Client: A glutamate on a loop of my target sits between lysines of the binder, salt-bridged to each. The target is a phospholipase D-like domain-containing protein from Natrialbaceae, and the binder is a 91-residue minibinder.

Target sequence: MARTFSIHSDHIASFLGTAFLNADRVVIVSPWVSDITVQFPETDQLSHRELQLSEAVRSFDVDVWFIVDPEQDDHNRLRRSALLPRVSDVAHIRAVENLHAKAIVTDQVLYQGSANVTYRGLNVNIELCDIRENEHGSAKDFLEERLQIQF

Starting design: MSKIYYIALLRKKETGEKLLVAGINEGDKTIVVIINKEGEVEIEEYPRLTKEELKKIIKKKYPDYEILSFEAISEEQEFKFYVFQFLKLLR

Backbone model:
């Protein structure tokens, strides 16, 4: 049985939607992050098939973390993310120096690849994107063991 | 007739316990496989179902559950991805 599935980058939005509906915790590791549109499967929890990421973070009982480049979380920088101020009261935001990894991590499954969680990463750039089992057993252990980011 | 797959993840409202429901349309039949967190498997056969018909069967059979995710899928590799993912979410 395959442990890794290659996907098109536009399916990252669907992976996120499934994660918000089904996971206890979602850790978004992306140096750059924007208020992208999240795609949802049919569900009893939501009457619409799309939410902006900022709306999704507020709409579900999920522990959400953003691990980003310091420029994304710096209000004095032209490159700061417009998303992060919209969610800072309901999600954890952590700036990490020298971050180049891109992943969306739950305890059971994860996305990893070349695409940032941005409009360009999902829809414009040519990217390599994989979904796989989280062999570390938790989002915390993935961050600490694979990425050497203390959680 | 194209081969269509259905995949659903259900959660019991009272307990949070999850079920995986998979449907495989093959010719004029739909094979429905139901898997619980203990790995117990129930298999049912129906005349070919649409997505909405399968949804009604699920709602009737599992009224205590909410549908967390429900998709109709035409590509086998994508179906396997959802099965893989949802099996992990049962545990």
């Amino acid at each position: 049985m395959a442990r890794t599935f290659s996907i098109h980058s536009d399916h990252i939005a669907s992976f996120l939607g499934t994660a918000f509906l089904n996971a206890d915790r979602v850790v978004i590791v992306s140096p750059w992050v924007s208020d992208i549109t999240v795609q949802f499967p049919e569900t009893d929890q939501l009457s619409h098939r799309e939410l902006q990421l900022s709306e999704a973070v507020r709409s579900f009982d999920v522990d959400v973390w953003f691990i980003v480049d310091p420029e994304q979380d710096d209000h004095n920088r032209l490159r700061r993310s417009a998303l992060l101020p919209r969610v800072s009261d309901v999600a954890h935001i952590r700036a990490v120096e020298n971050l180049h990894a891109k992943a969306i991590v739950t305890d059971q499954v994860l996305y990893q690849g070349s695409a940032n969680v941005t409009y360009r990463g999902l829809n414009v750039n040519i990217e390599l994107c994989d979904i796989r089992e989280n062999e570390h057993g938790s989002a915390k252990d993935f961050l600490e063991e694979r990425l050497q980011i203390q959680f | 007739m194209s081969k269509i797959y259905y995949i659903a993840l259900l959660r019991k409202k009272e307990t949070g316990e999850k079920l995986l429901v998979a449907g495989i349309n093959e010719g004029d039949k739909t094979i429905v496989v139901i898997i619980n967190k203990e790995g117990e498997v129930e298999i049912e056969e129906y005349p070919r179902l649409t997505k909405e018909e399968l949804k009604k069967i699920i709602k009737k059979k599992y009224p205590d559950y909410e549908i967390l995710s429900f998709e109709a899928i035409s590509e086998e590799q994508e179906f396997k991805f959802y099965v893989f993912q949802f099996l992990k979410l049962l545990r």

How do they fit together?

Consultant: Every structure and outcome here is computed, and none rests on a binding measurement. That glutamate is target Glu42, paired with Lys51 and Lys55 on the binder's first helix. The binder's fifth strand makes backbone hydrogen bonds along target Glu42, Thr43 and Asp44. Its second helix covers another patch, which includes target Phe5, Val109, Ile131 and Glu133.

Client: Round 1 combines F70V in the fifth strand with Q77T in the second helix. What happens?

Consultant: The pair gives a predicted loss. Binder Phe70 lies against target Glu42 and bonds to its backbone, while binder Gln77 rests on target Phe5. The smaller replacements may cover these surfaces less well, but the variant has no reliable placement to confirm that. The start remains the working design.

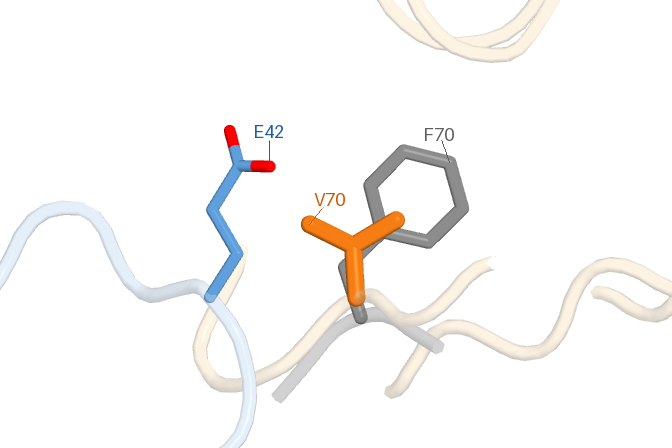
F70V beside target Glu42, with the old side chain gray, the new one orange and the target's residues blue. Throughout, dashed lines are the polar contacts of just the one model drawn; the text counts only contacts that most of the models share.

Client: Round 2 puts E66N in that strand and Q85G in that helix. How does it fare?

Consultant: The predicted loss is large, so neither is kept. Binder Glu66 originally touches target Asp44, and binder Gln85 meets target Val109; the new contacts are uncertain. Glycine removes a side chain and tends to loosen helices, a plausible cost that cannot be separated from E66N.

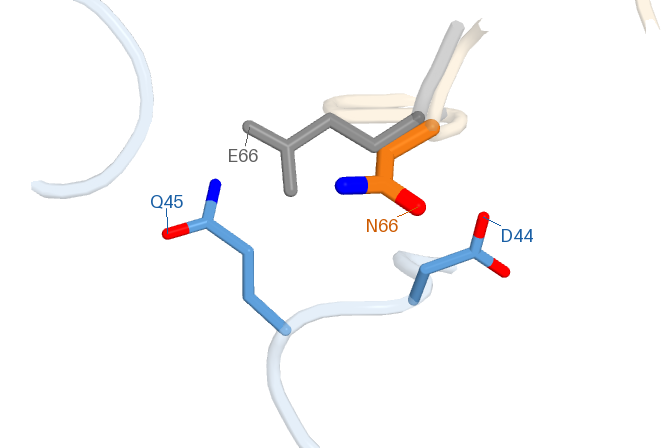
E66N with target Asp44 and Gln45.

Client: And Q77N with Q85G in round 3?

Consultant: Another large predicted loss, and the start stays. Both substitutions shorten helix residues that reach target Phe5 and Val109, and no dependable arrangement emerges. Suspicion falls on the recurring glycine, though it never appears alone.

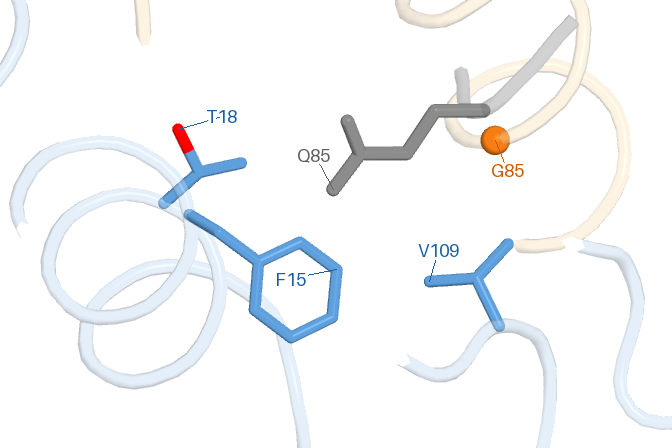
Q85G near target Phe15, Thr18 and Val109.

Client: What does I67V, in the fifth strand, do in round 4?

Consultant: The prediction is essentially unchanged, and the working design keeps Ile67. Valine preserves the hydrogen bonds to target Thr43 and Asp44 and adds some packing against the latter. Those bonds use the binder's backbone, which probably explains the tolerance for a similar, smaller side chain.

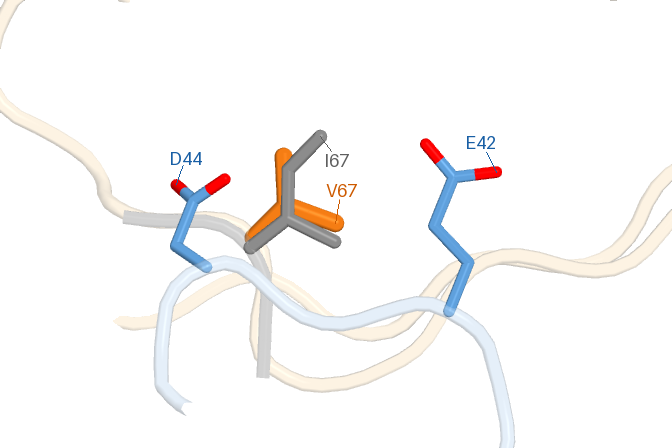
I67V alongside target Glu42 and Asp44.

Client: Round 5 pairs S69E in the strand with F84A in the second helix. The result?

Consultant: A large predicted loss rules out the pair. Binder Ser69 only grazes target Asn22, Pro41 and Glu42, while binder Phe84 leans on target Arg3 and Glu133. The new glutamate might be repelled by target Glu42, and alanine offers little to pack with, but the variant's position is too uncertain to tell.

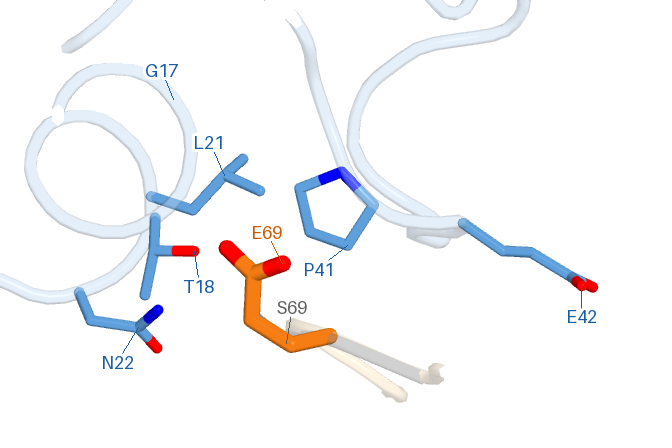
S69E laid onto the earlier design's pose, near target Asn22, Pro41 and Glu42.

Client: How about F84Q alone in round 6?

Consultant: It brings a large predicted gain and becomes the working design. The ring lay against target Arg3 and Glu133, whereas glutamine touches target Met1. Binder Glu78 also gains a hydrogen bond to target His11, and binder Phe81 and Tyr82 reach target Ala2 and Phe5, respectively. A long side chain with a polar end may suit this partly charged patch better than a bare ring.

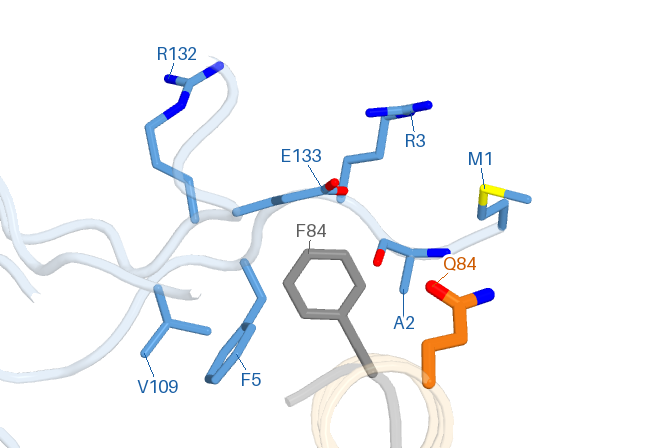
F84Q among target Met1, Ala2, Arg3, Phe5 and Glu133.

Client: Round 7 makes Q84Y and F86Y, both in the second helix. What follows?

Consultant: Together they produce a large predicted loss and are dropped. Binder Tyr84 leaves target Met1, bonds to the backbone of target Arg3 and Glu133, and lies against Arg3, Phe5, Ile131 and Arg132. Binder position 86 hardly reaches the target with either ring. The binder shifts, and its Glu78 loses target Phe5 and His11, but with contacts both made and broken, the size of the loss is unexplained.

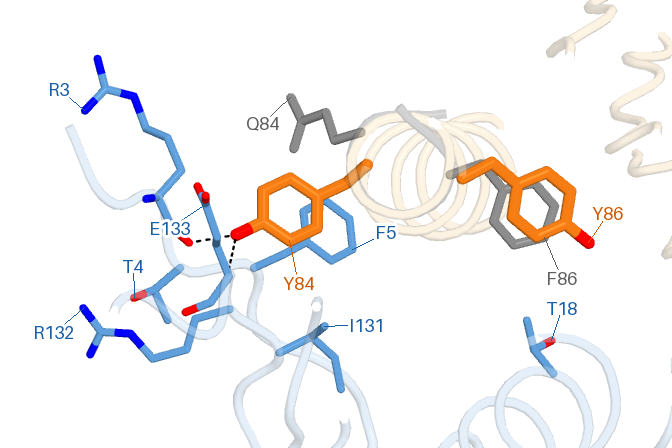
Q84Y and F86Y, with the old binder laid onto the new pose, near target Arg3, Phe5, Thr18 and Glu133.

Client: What about the neighbouring substitution Q85L in round 8?

Consultant: That is a predicted loss, so binder Gln85 stays. With glutamine, this position has a backbone-mediated hydrogen bond with target Gln108 and rests on Val109. Leucine meets target Phe15 and Thr18 instead, the binder moves, and its Lys59 loses a salt bridge to target Asp44. The new hydrophobic contact may come at the expense of the fit elsewhere.

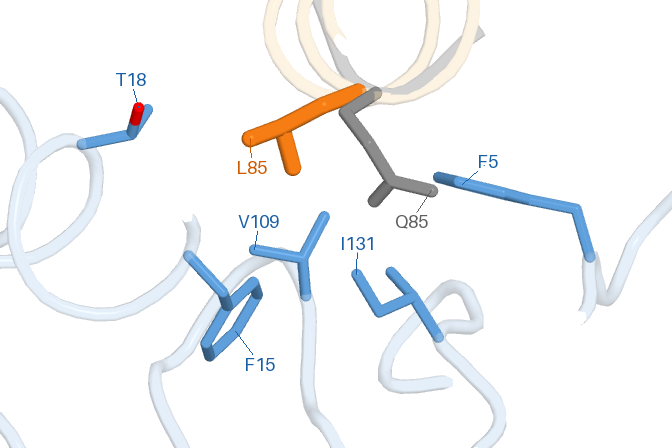
Q85L, with the old binder laid onto the new pose, beside target Phe15, Thr18 and Val109.

Client: Round 9 reverses a charge in the fifth strand with E71K. How does that go?

Consultant: It ends in a large predicted loss and is not carried forward. Binder Glu71 sits against target Pro41, while the lysine variant cannot be placed with confidence. Repulsion from nearby target Arg49 is a reasonable guess.

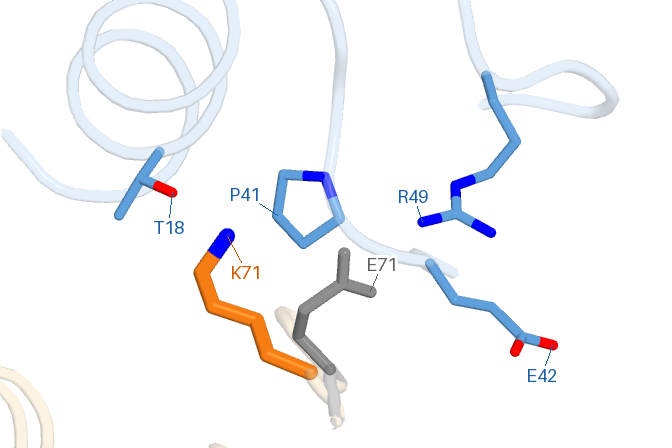
E71K laid onto the earlier design's pose, with target Pro41, Glu42 and Arg49.

Client: And round 10, with S69A in the strand and Q84Y in the helix?

Consultant: A predicted gain takes both into the working design. Binder Ala69 settles against target Pro41, which serine only brushed. Binder Tyr84 keeps glutamine's contact with target Met1, adds Thr4, Phe5, Ile131 and Arg132, and hydrogen-bonds to the backbone of Ala2 and Arg3. As the binder shifts, its Lys18 bonds to target Asn22 and its Lys80 and Phe81 reach target Phe5 and Ile7, although its Glu78 again loses its partners.

Tyrosine offers both a packing surface and a polar tip, which may suit this site. Yet round 7 also contains Q84Y, so the accompanying substitution appears to matter, and neither change earns the credit alone.

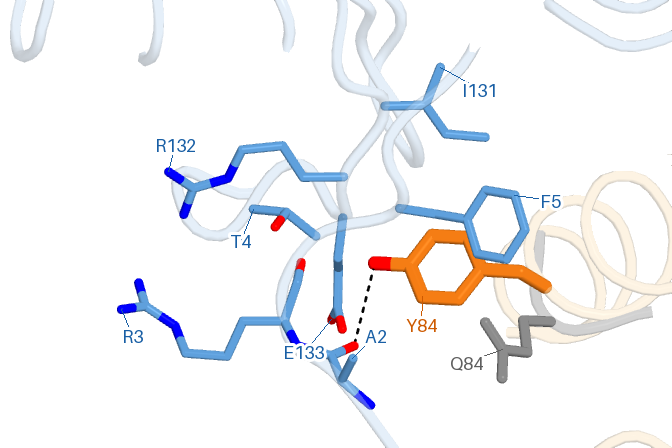
Q84Y, with the old binder laid onto the new pose, among target Ala2, Arg3, Phe5 and Ile131.

Client: Round 11 combines E71K and Q77N. Where does that lead?

Consultant: To a large predicted loss, leaving the working design as it is. Binder Glu71 now has a salt bridge to target Arg49 as well as its contact with Pro41, and lysine holds no steady contact. Binder position 77 only skims target Phe5 before and after, so the charge reversal is the likelier cause, in line with round 9.

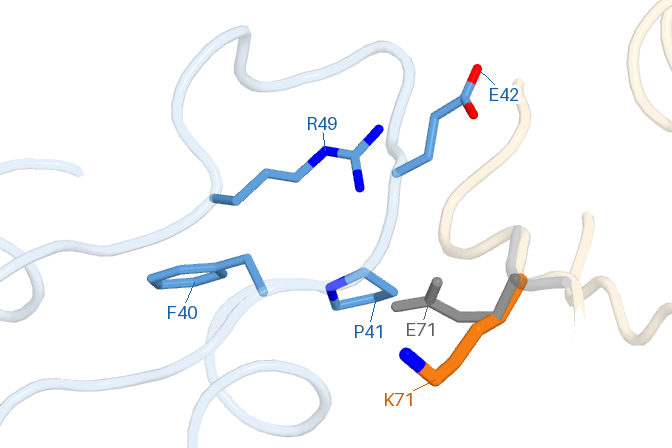
E71K with target Phe40, Pro41, Glu42 and Arg49.

Client: What comes of K80M and L89E, both on the second helix, in round 12?

Consultant: The prediction shows a large loss, and both are discarded. Binder Lys80 lies on target Phe5, and binder Leu89 nestles against target Asn22, Gln108 and Val109. A charge may be costly where leucine was packed, but without a trustworthy model of the new complex, either substitution could be responsible.

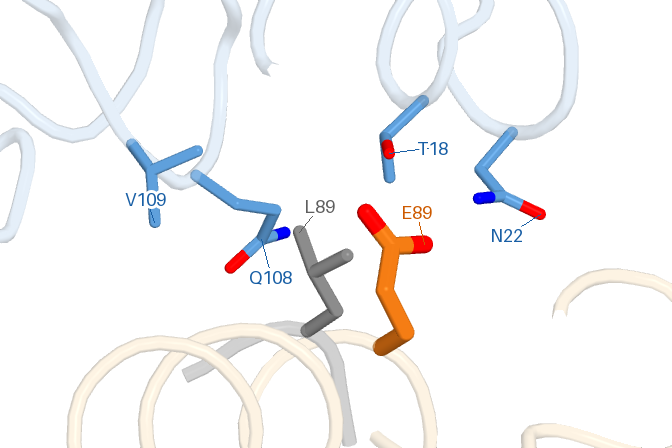
L89E near target Thr18, Asn22, Gln108 and Val109.

Client: Round 13 is Y84D. What is its effect?

Consultant: A large predicted loss, so tyrosine stays. Aspartate forms a salt bridge with target Arg3 but gives up the ring's broad packing and the hydrogen bonds to the target backbone. The binder shifts, losing the contacts its Lys18, Lys80 and Phe81 acquired in round 10. The charge pair apparently cannot make up for that.

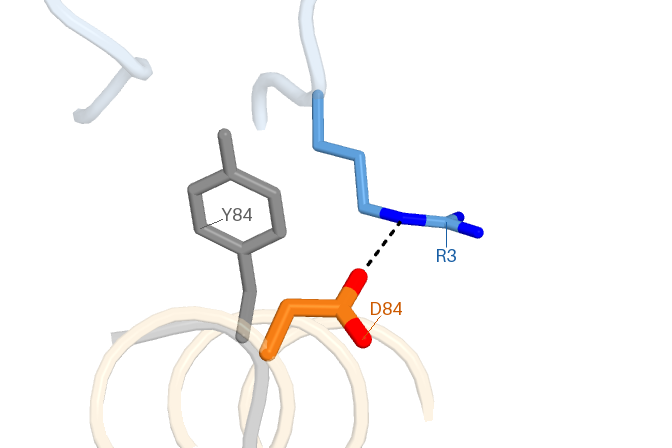
Y84D, with the old binder laid onto the new pose, beside target Arg3.

Client: How do F70R in the strand and F86G in the helix fare in round 14?

Consultant: They incur a large predicted loss and are set aside. Binder Phe70 lies along target Glu42, while binder Phe86 scarcely reaches target Thr18. Arginine might seem a match for that glutamate, but no reliable pose supports the pairing. Removing the rings, or putting glycine in the helix, could disturb the binder's own fold.

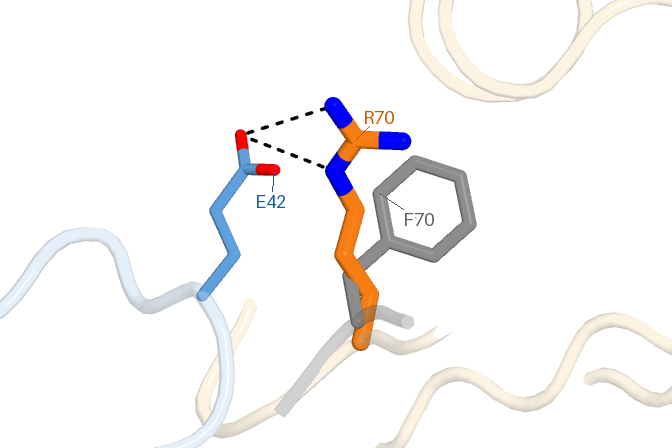
F70R next to target Glu42.

Client: And E71M in round 15?

Consultant: Here too the predicted loss is large, and glutamate is retained. Methionine still touches target Pro41 but cannot form the salt bridge to Arg49. The binder moves, and its Lys18, Lys80 and Phe81 lose contacts. Taken with the lysine variants, this suggests that the negative charge matters beyond packing.

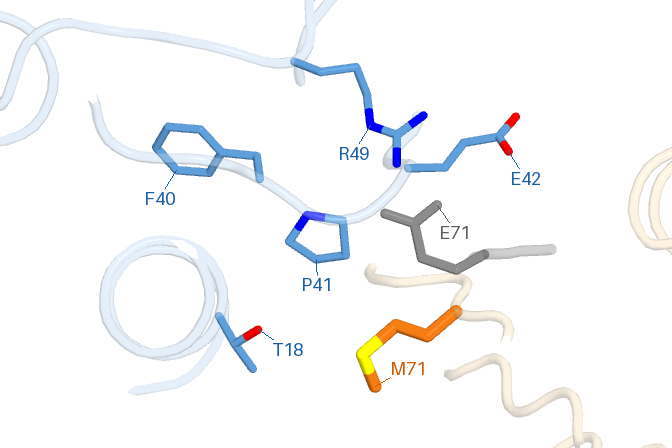
E71M beside target Pro41, Glu42 and Arg49.

Client: Round 16 makes R11Q in the binder's first strand. What happens?

Consultant: It registers a predicted loss, so binder Arg11 stays. Arginine only brushes target Leu21, Asn22 and Gln45, and glutamine brushes just Gln45, to which binder Glu66 gains a hydrogen bond. These contacts do not explain the result.

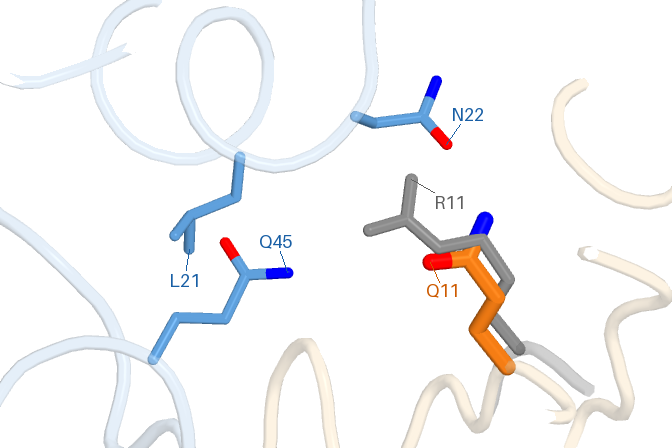
R11Q with target Leu21, Asn22 and Gln45.

Client: What does Y84N do in round 17?

Consultant: Asparagine yields a predicted loss and is not adopted. It makes only glancing contact with target Glu133, where tyrosine spanned the target's N-terminal residues and the strand carrying Ile131. The binder shifts and sheds the same outlying contacts noted for aspartate. Polarity without reach seems insufficient here.

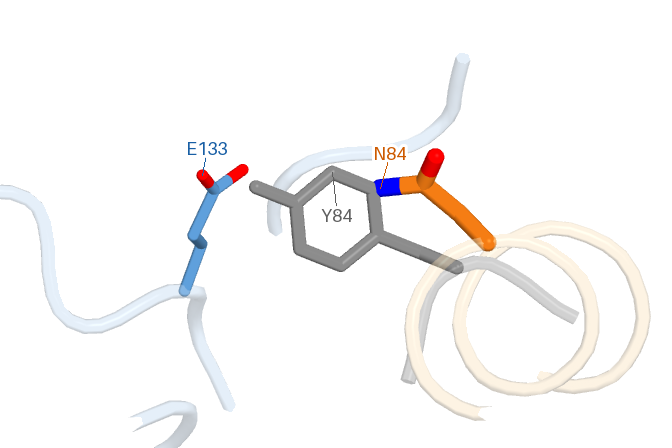
Y84N, with the old binder laid onto the new pose, near target Glu133.

Client: Which design comes out best overall?

Consultant: The working design from round 10, a large predicted gain over the start with a confidently modelled interface. Its net substitutions are S69A and F84Y, the latter reached by way of glutamine.

Final design: MSKIYYIALLRKKETGEKLLVAGINEGDKTIVVIINKEGEVEIEEYPRLTKEELKKIIKKKYPDYEILAFEAISEEQEFKFYVYQFLKLLR

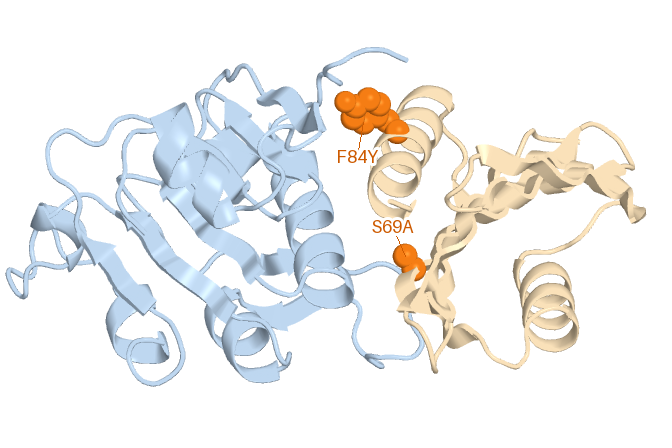
The whole final complex, with the target pale blue, the binder pale orange and the side chains that differ from the start as orange spheres.

Client: So what does this target want from a binder?

Consultant: The predictions favor a strand whose backbone bonds to the target loop from Glu42 to Asp44, with binder Lys51, Lys55 and Lys59 meeting the loop's negative charges. On that strand, position 67 accepts isoleucine or valine, the best design has a small Ala69 and an aromatic Phe70, and position 71 prefers glutamate, facing target Arg49.

On the binder's second helix, they favor a long side chain with a polar end at position 84: glutamine or, better, tyrosine together with Ala69. Around it, binder Phe81 covers target Phe5, Ile7, Phe15 and Ile131, binder Leu89 rests on target Val109, and binder Lys88 and Arg91 pair with target Glu133, though no substitution isolates these roles.

In the binder, the predictions argue against lysine or methionine at 71, short polar residues at 84, leucine at 85 and glutamine at 11. On the weaker evidence of paired substitutions, they also discourage glycine in the second helix, tyrosine at 86, glutamate at 69 or 89, and replacing Phe70.